Scientist: The target is L-rhamnose mutarotase from Treponema maltophilum: MEKAFKMKLKPGCKAEYKKRHDAIWPELKKAISESGVYDYSIYLDEETLTLFAVQKVKPGSNPDKQKDMEIVRKWWDMMADIMDVNPDNSPVCTDLPCMFHMD

The starting binder is a nanobody of 123 residues: QVQLVESGGGLAQAGGSLRLSCAASGRTSDIPSMAWFRQPPGKEREFVAAGFLKNGLTYYADSVKGRFTISRDNAKNTVYLQMNSLKPEDTAVYYCAAGKIFALSTEEYYDYWGQGTQVTVSS

A model of the two together, with the target as the first chain:
């Protein structure tokens, strides 16, 4: 199942966002994959600073359980200085409905 | 071109305390994280603690949580490991490490290593 959502990058932080994700912690990558997420890409609209995430989720998986993982919370704390976050440092996310899919 | 020199190791009694220091020199301005690892006798090197220099975030191995504290003196480019409530199982050579990326407990992400300092905890 495909899932898409958007987040917001702070001004001037494009290069830093890319740098941090290019060096993603292996422990975080493992945690994301074990939650059932794969084919995960994040795109940036530079005009609005909107980050668009698209990912696939294995049937029966619950990626929302990531919020209970210490490694995920540490990643959020580390990323909080360059993006819009909630009080617990999770990214402010808006789910996006799928408007078209073609095999 | 970063050099790390550990100091402060030695002999302690169980329940005692030691403070390790790691002095960094060279091109330290682009080092976002520093960490402590240890190698117990006859075992593989294992993660102890990490600190991210930009935001002060810390992370600890479960075996040392609540007993050990990583900290930094920014003026001296020195990272510390305060080791309280020492146990014989804490006996190891302790290594300071530094990485060019935001590393955590993954040893392969640390580019620079000190020579190690021996810590021995007697029962």
């Amino acid at each position: 199942m495909e899932k898409a959502f958007k987040m917001k990058l702070k001004p001037g932080c494009k290069a830093e966002y890319k740098k941090r994700h290019d060096a993603i912690w292996p422990e975080l990558k493992k945690a994301i994959s074990e939650s059932g997420v794969y084919d995960y890409s994040i795109y940036l609209d530079e005009e609005t600073l909107t980050l668009f995430a698209v990912q696939k989720v294995k049937p029966g998986s619950n990626p929302d359980k990531q919020k209970d993982m210490e490694i995920v919370r540490k990643w959020w704390d580390m990323m909080a200085d360059i993006m819009d976050v909630n009080p617990d440092n999770s990214p402010v996310c808006t789910d996006l409905p799928c408007m078209f899919h073609m095999d | 071109q970063v050099q790390l020199v550990e100091s402060g190791g030695g002999l302690a009694q169980a329940g005692g305390s030691l403070r390790l220091s790691c002095a960094a020199s060279g091109r330290t301005s682009d080092i976002p994280s520093m960490a402590w690892f240890r190698q117990p006798p006859g075992k593989e090197r294992e993660f102890v603690a990490a600190g991210f220099l930009k935001n002060g975030l810390t992370y600890y191995a479960d075996s040392v949580k609540g007993r050990f504290t990583i900290s930094r003196d920014n003026a001296k480019n020195t990272v510390y490991l305060q080791m309280n409530s020492l146990k014989p199982e804490d006996t190891a050579v302790y290594y300071c490490a530094a990485g060019k990326i935001f590393a955590l407990s993954t040893e392969e992400y640390y580019d620079y290593w000190g020579q190690g300092t021996q810590v021995t905890v007697s029962s």

How does it sit on the target?

Colleague: It has no reliably predicted placement. All structures here are computed, and the binding verdicts derive from them rather than from measurements.

Scientist: I wonder whether L57V+Y109R makes it a weaker binder in the predictions.

Colleague: Not weaker; it is predicted to be far stronger, in fact. The binder now settles into a definite position. Its Val57, in the CDR2 loop, rests against target Lys74 and Asp77. Its Arg109, in CDR3, hydrogen-bonds to the backbone of target Ala23 and Ile24 and lies against Ala23 and Pro26. Arginine's long reach and hydrogen-bond donors plausibly suit that loop, though either mutation could drive the gain. This variant becomes the running best.

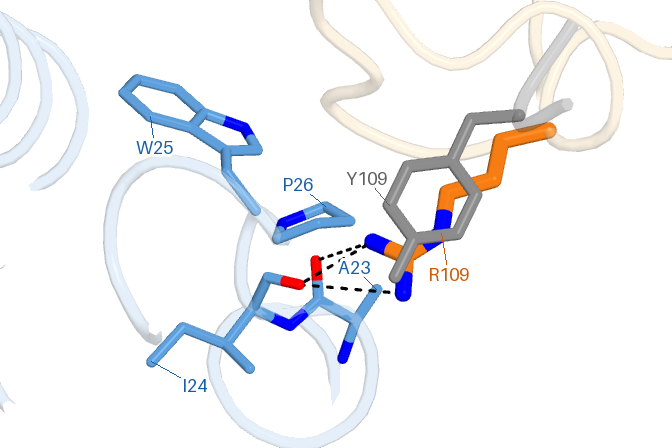
Y109R beside target Ala23, Ile24 and Pro26, with the old side chain gray, the new one orange and target residues blue. Only one of the repeated predictions is pictured each time, with dashes for its possible hydrogen bonds; a bond that most other predictions lack is treated as absent in the text.

Scientist: Does adding I31L+F102Y+E107A weaken predicted binding?

Colleague: No, the modelled binding is stronger, and all three carry forward. In CDR3, Tyr102 does what phenylalanine does, contacting target Arg20 and Met78 while its backbone hydrogen-bonds to Trp25. Binder positions 31, in CDR1, and 107, in CDR3, have no lasting contact before or after, so the contacts leave the gain unexplained.

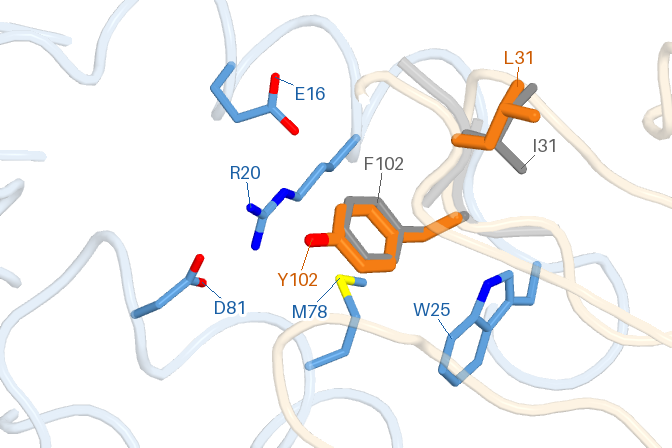
F102Y and I31L, with target Arg20, Trp25 and Met78.

Scientist: Is F52D+Y59G+Y102F expected to make the binder stick better?

Colleague: No, predicted binding is far worse, so the running best stands. There, CDR2's Phe52 lies against target Trp25 and Met78, and its Tyr59 against Glu70, Ile71 and Lys74. The variant has no dependable placement. Since an earlier design docks with Phe102, losing the two CDR2 rings seems the likelier cause.

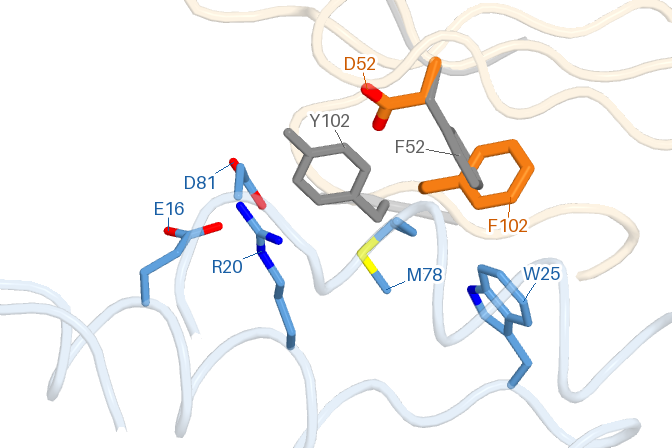
Y102F and F52D laid onto the earlier design's pose, with target Arg20, Trp25 and Met78.

Scientist: Might M34T+Y59H give a weaker binder in the models?

Colleague: A stronger one is predicted, in fact, and it becomes the running best. Binder His59 trades tyrosine's packing against target Glu70, Ile71 and Lys74 for a hydrogen bond to Lys74. Position 34, in CDR1, makes no steady contact either way, but an indirect effect is possible, so the new bond cannot take sole credit.

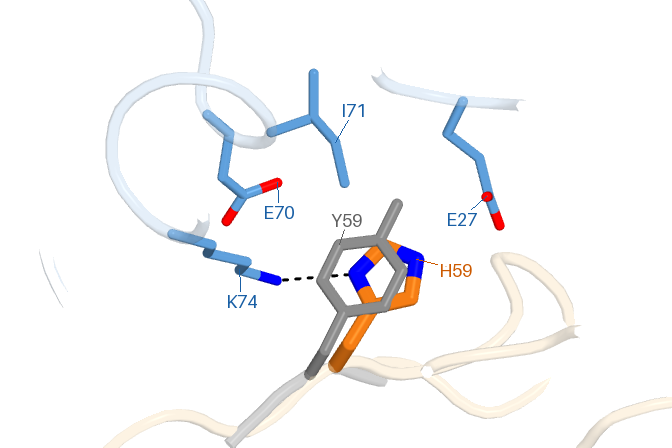
Y59H near target Glu70, Ile71 and Lys74.

Scientist: Does F52I+S105F weaken the modelled binding?

Colleague: Yes, it is predicted to be far weaker, and neither mutation stays. No convincing pose remains. Isoleucine removes the binder ring that meets target Trp25 and Met78, while phenylalanine cannot make the hydrogen bond from CDR3's Ser105 to target Glu27. Either loss could be responsible.

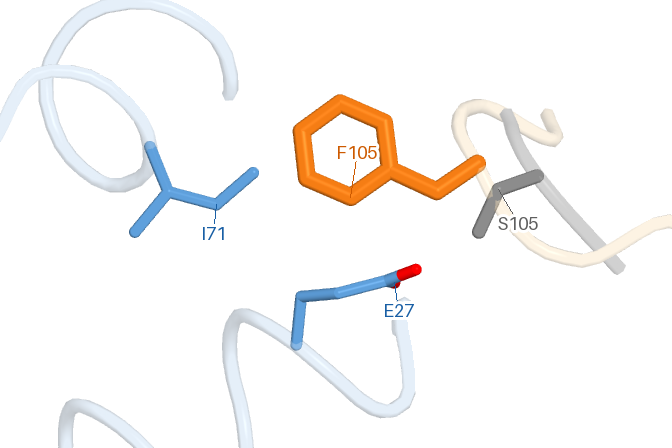
S105F with target Glu27 and Ile71.

Scientist: Does D30S+H59Y+K100E improve the predicted grip?

Colleague: No, computed binding is much worse, and the variant is dropped. Binder Tyr59 exchanges the hydrogen bond for its earlier packing, Lys54 gains contact with target Asp81, and Asn55 bonds to the backbone of target Asp77. CDR1 position 30 remains without steady contact, and CDR3 position 100 only grazes target Lys19 with either charge. These contacts do not explain so large a loss.

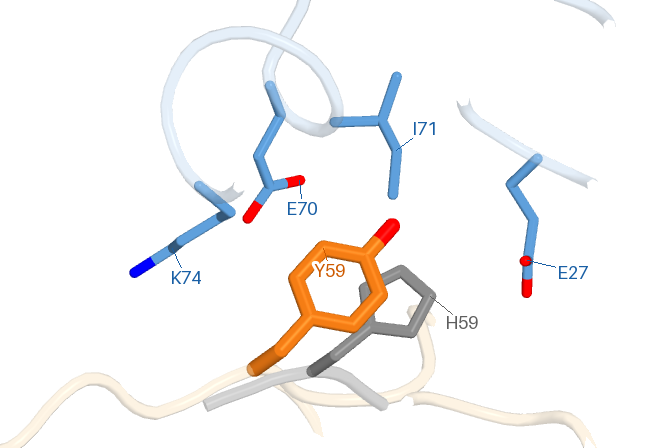
H59Y beside target Glu70, Ile71 and Lys74.

Scientist: Can you tell me whether T58I+Y102W is predicted to weaken binding?

Colleague: Yes, a far weaker binder is expected, so both are discarded. Binder Ile58, in CDR2, keeps the backbone hydrogen bond to target Lys74. Trp102 keeps tyrosine's contacts and adds a hydrogen bond to target Glu16. Perhaps the larger ring or the lost threonine hydroxyl strains a loop, but the contacts show no cause.

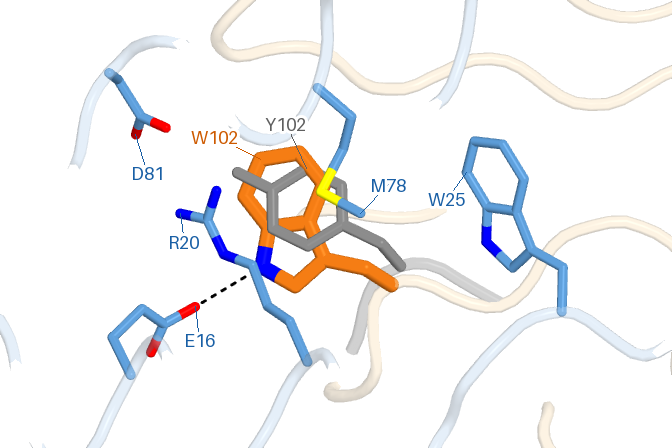
Y102W among target Glu16, Arg20, Trp25 and Met78.

Scientist: Does L53F+H59Y make the modelled binder weaker?

Colleague: No, it is predicted to be stronger, and it is the new running best. Binder Tyr59 gives up histidine's bond to target Lys74 and leans on Glu70 and Ile71, while binder Val57 gains contact with target Met78. Position 53 has no persistent contact as either residue, but might reshape CDR2. Swaps in both directions at 59 accompany gains, so the partner mutations may matter more.

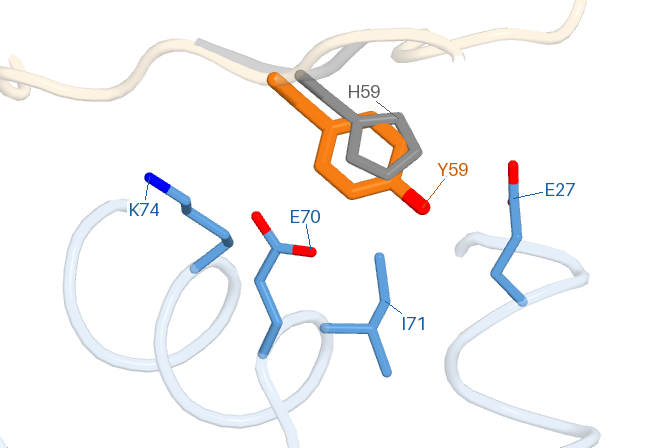
H59Y with target Glu27, Glu70, Ile71 and Lys74.

Scientist: Should we expect T106A+R109E to stick better?

Colleague: No, predicted binding is far worse, and the running best is unchanged. Binder Glu109 loses arginine's bonds to the backbone of target Ala23 and Ile24, and merely brushes Ala23. Glutamate cannot donate those hydrogen bonds, which probably contributes. Ala106, also in CDR3, loses threonine's faint touch on target Pro26.

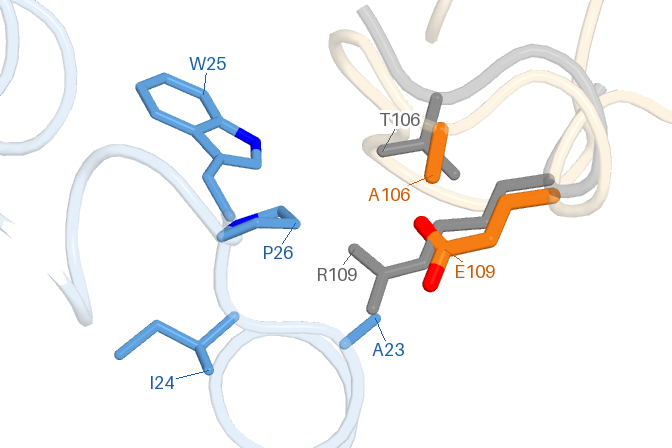
R109E and T106A, with target Ala23, Ile24 and Pro26.

Scientist: I wonder if F52Y+L104T comes out weaker in the predictions.

Colleague: Yes, modelled binding is much weaker, so it is set aside. In the running best, Phe52 and CDR3's Leu104 both press on target Trp25; the variant finds no reliable position. Both mutations bring hydroxyls to a largely nonpolar patch, and threonine is shorter than leucine, which may spoil the fit.

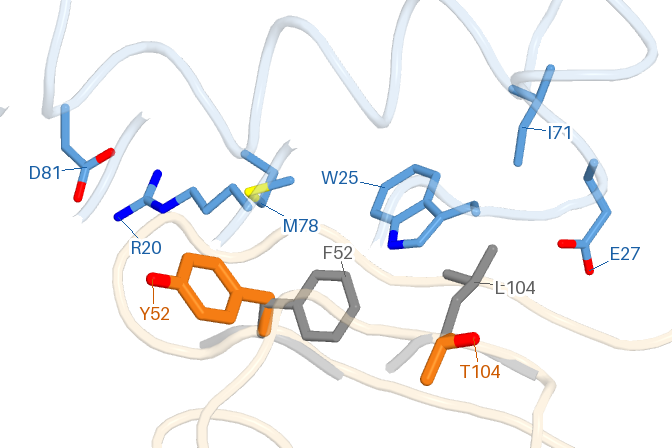
L104T and F52Y laid onto the earlier design's pose, with target Trp25, Ile71 and Met78.

Scientist: Does I101W+L104F lower the predicted affinity?

Colleague: Yes, computed affinity falls sharply, and neither is kept. In CDR3, Trp101 retains contact with target Lys19 and adds Ala23, while Phe104 retains Trp25 and adds Glu27 and Ile71. Binder Arg109 also reaches target Pro26. However, binder Asn55 loses its packing against target Met78, and binder Asp62 approaches the similarly charged target Glu70. The added bulk may shift the binder unfavorably.

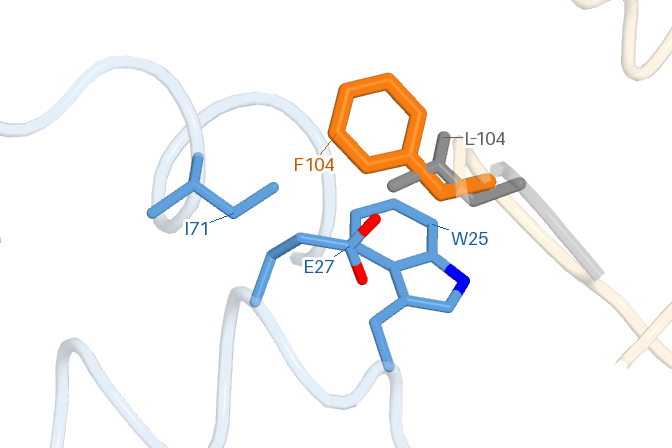
L104F beside target Trp25, Glu27 and Ile71.

Scientist: Does V57I+K100E help the binder hold on in the models?

Colleague: No, predicted binding is worse, so the running best stays. Binder Ile57 keeps target Asp77 and Met78 but loses Lys74. Binder Phe52 and Asn55 both lose contact with Met78, including Asn55's hydrogen bond to its backbone. An extra carbon may displace CDR2, although Glu100, still only skimming target Lys19, could contribute through its reversed charge.

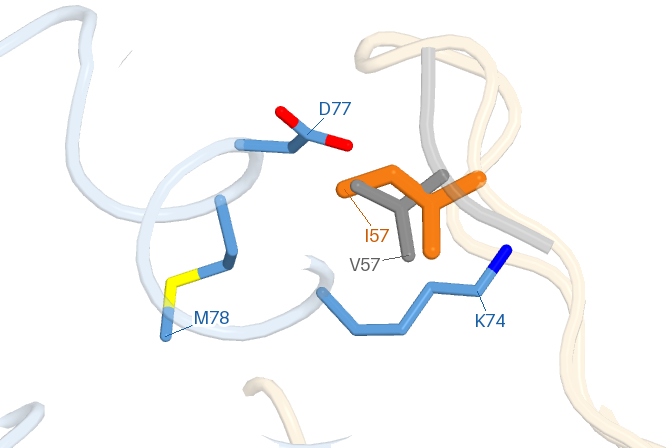
V57I near target Lys74, Asp77 and Met78.

Scientist: Might Y59F+L104N+R109T be modelled as a weaker binder?

Colleague: Yes, far weaker by prediction, and it is not carried forward. Binder Phe59 moves from target Glu70 and Ile71 to Trp25 and Lys74, and the binder's framework Lys65 loses its salt bridge to Glu70. Asn104 still meets target Trp25, but Thr109 loses arginine's hold on the target loop. New contacts, from binder Lys100's backbone to target Lys19 and from Ile101 to target Ala23, apparently cannot compensate.

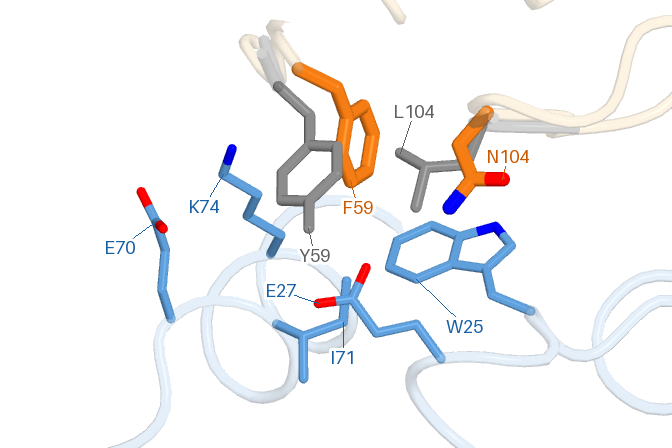
Y59F and L104N, with target Trp25, Glu70, Ile71 and Lys74.

Scientist: Does A103W+R109L weaken the computed binding?

Colleague: Yes, the predicted loss is large, and both are rejected. The variant has no settled pose. Binder Ala103 only just reaches target Trp25, and tryptophan may not fit in its place. Leucine at 109, meanwhile, cannot reproduce arginine's hydrogen bonds to the target backbone.

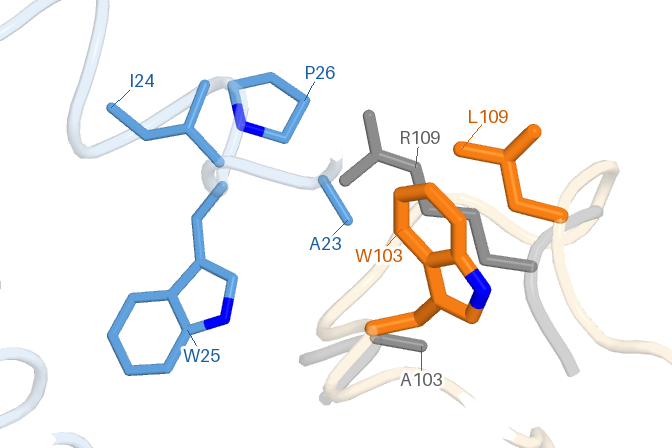
R109L and A103W, with target Ala23, Ile24 and Trp25.

Scientist: Is V57W+L104F predicted to stick better?

Colleague: No, modelled binding is far worse, leaving the running best in place. Binder Val57 fits against target Lys74, Asp77 and Met78, and Leu104 against Trp25, but the larger pair yields no trustworthy placement. Another variant with Phe104 still docks, which suggests crowding at 57, though both may hurt.

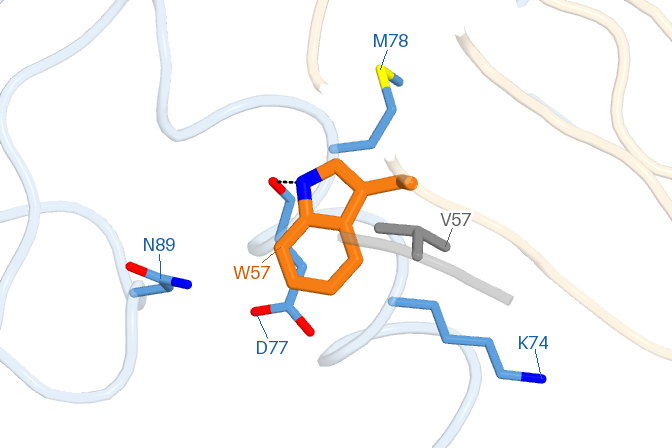
V57W with target Lys74, Asp77 and Met78.

Scientist: I wonder whether T58Q+R109Q weakens predicted binding.

Colleague: Yes, a weaker binder is expected, so neither stays. Binder Gln58 preserves the backbone hydrogen bond to target Lys74. Gln109 loses the bonds to target Ala23 and Ile24 and only grazes Ala23. Glutamine can donate hydrogen bonds, so arginine's length or charge may be what is missing.

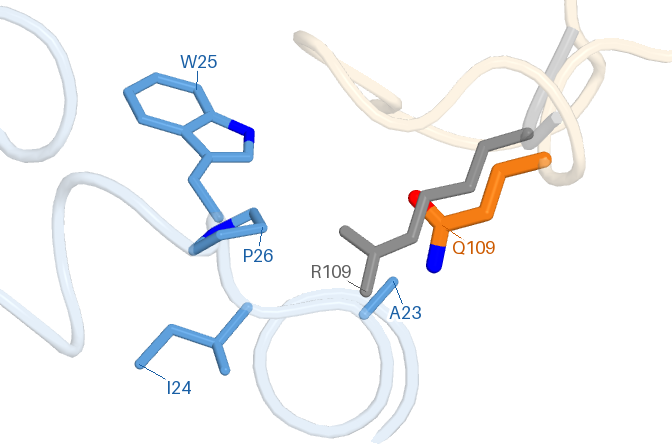
R109Q beside target Ala23, Ile24 and Pro26.

Scientist: Which design is best overall?

Colleague: The one carrying I31L+M34T+L53F+L57V+F102Y+E107A+Y109R, with position 59 back at tyrosine. It has a confidently modelled interface and is predicted to bind far better than the start. Its sequence is: QVQLVESGGGLAQAGGSLRLSCAASGRTSDLPSTAWFRQPPGKEREFVAAGFFKNGVTYYADSVKGRFTISRDNAKNTVYLQMNSLKPEDTAVYYCAAGKIYALSTAERYDYWGQGTQVTVSS

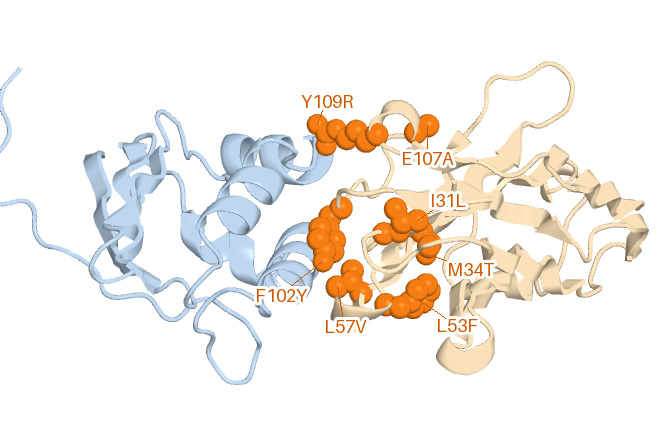
The whole final complex, with the target pale blue, the binder pale orange and side chains that differ from the start as orange spheres.

Scientist: What does this target want from a binder?

Colleague: The predictions favor closely fitted packing around target Trp25 and Met78, supplied by the binder's aromatic Phe52 and Tyr102, aliphatic Leu104 and small Val57. Beside these, binder Tyr59 covers target Glu70 and Ile71, though histidine is also tolerated, and Ile101 meets target Lys19.

They also favor polar anchors: a long, positive donor at binder 109 for the backbone of target Ala23 and Ile24, Ser105 for target Glu27, Asn55 for the backbone of target Met78, and Lys65 for target Glu70. Binder Thr58 holds target Lys74 through its own backbone.

They disfavor replacing Arg109 or Phe52, putting glutamate at 100, making 104 polar, or enlarging 57 and the CDR3 residues from 101 to 105, even when that adds contacts. Because every variant combines mutations, each of these preferences remains an inference.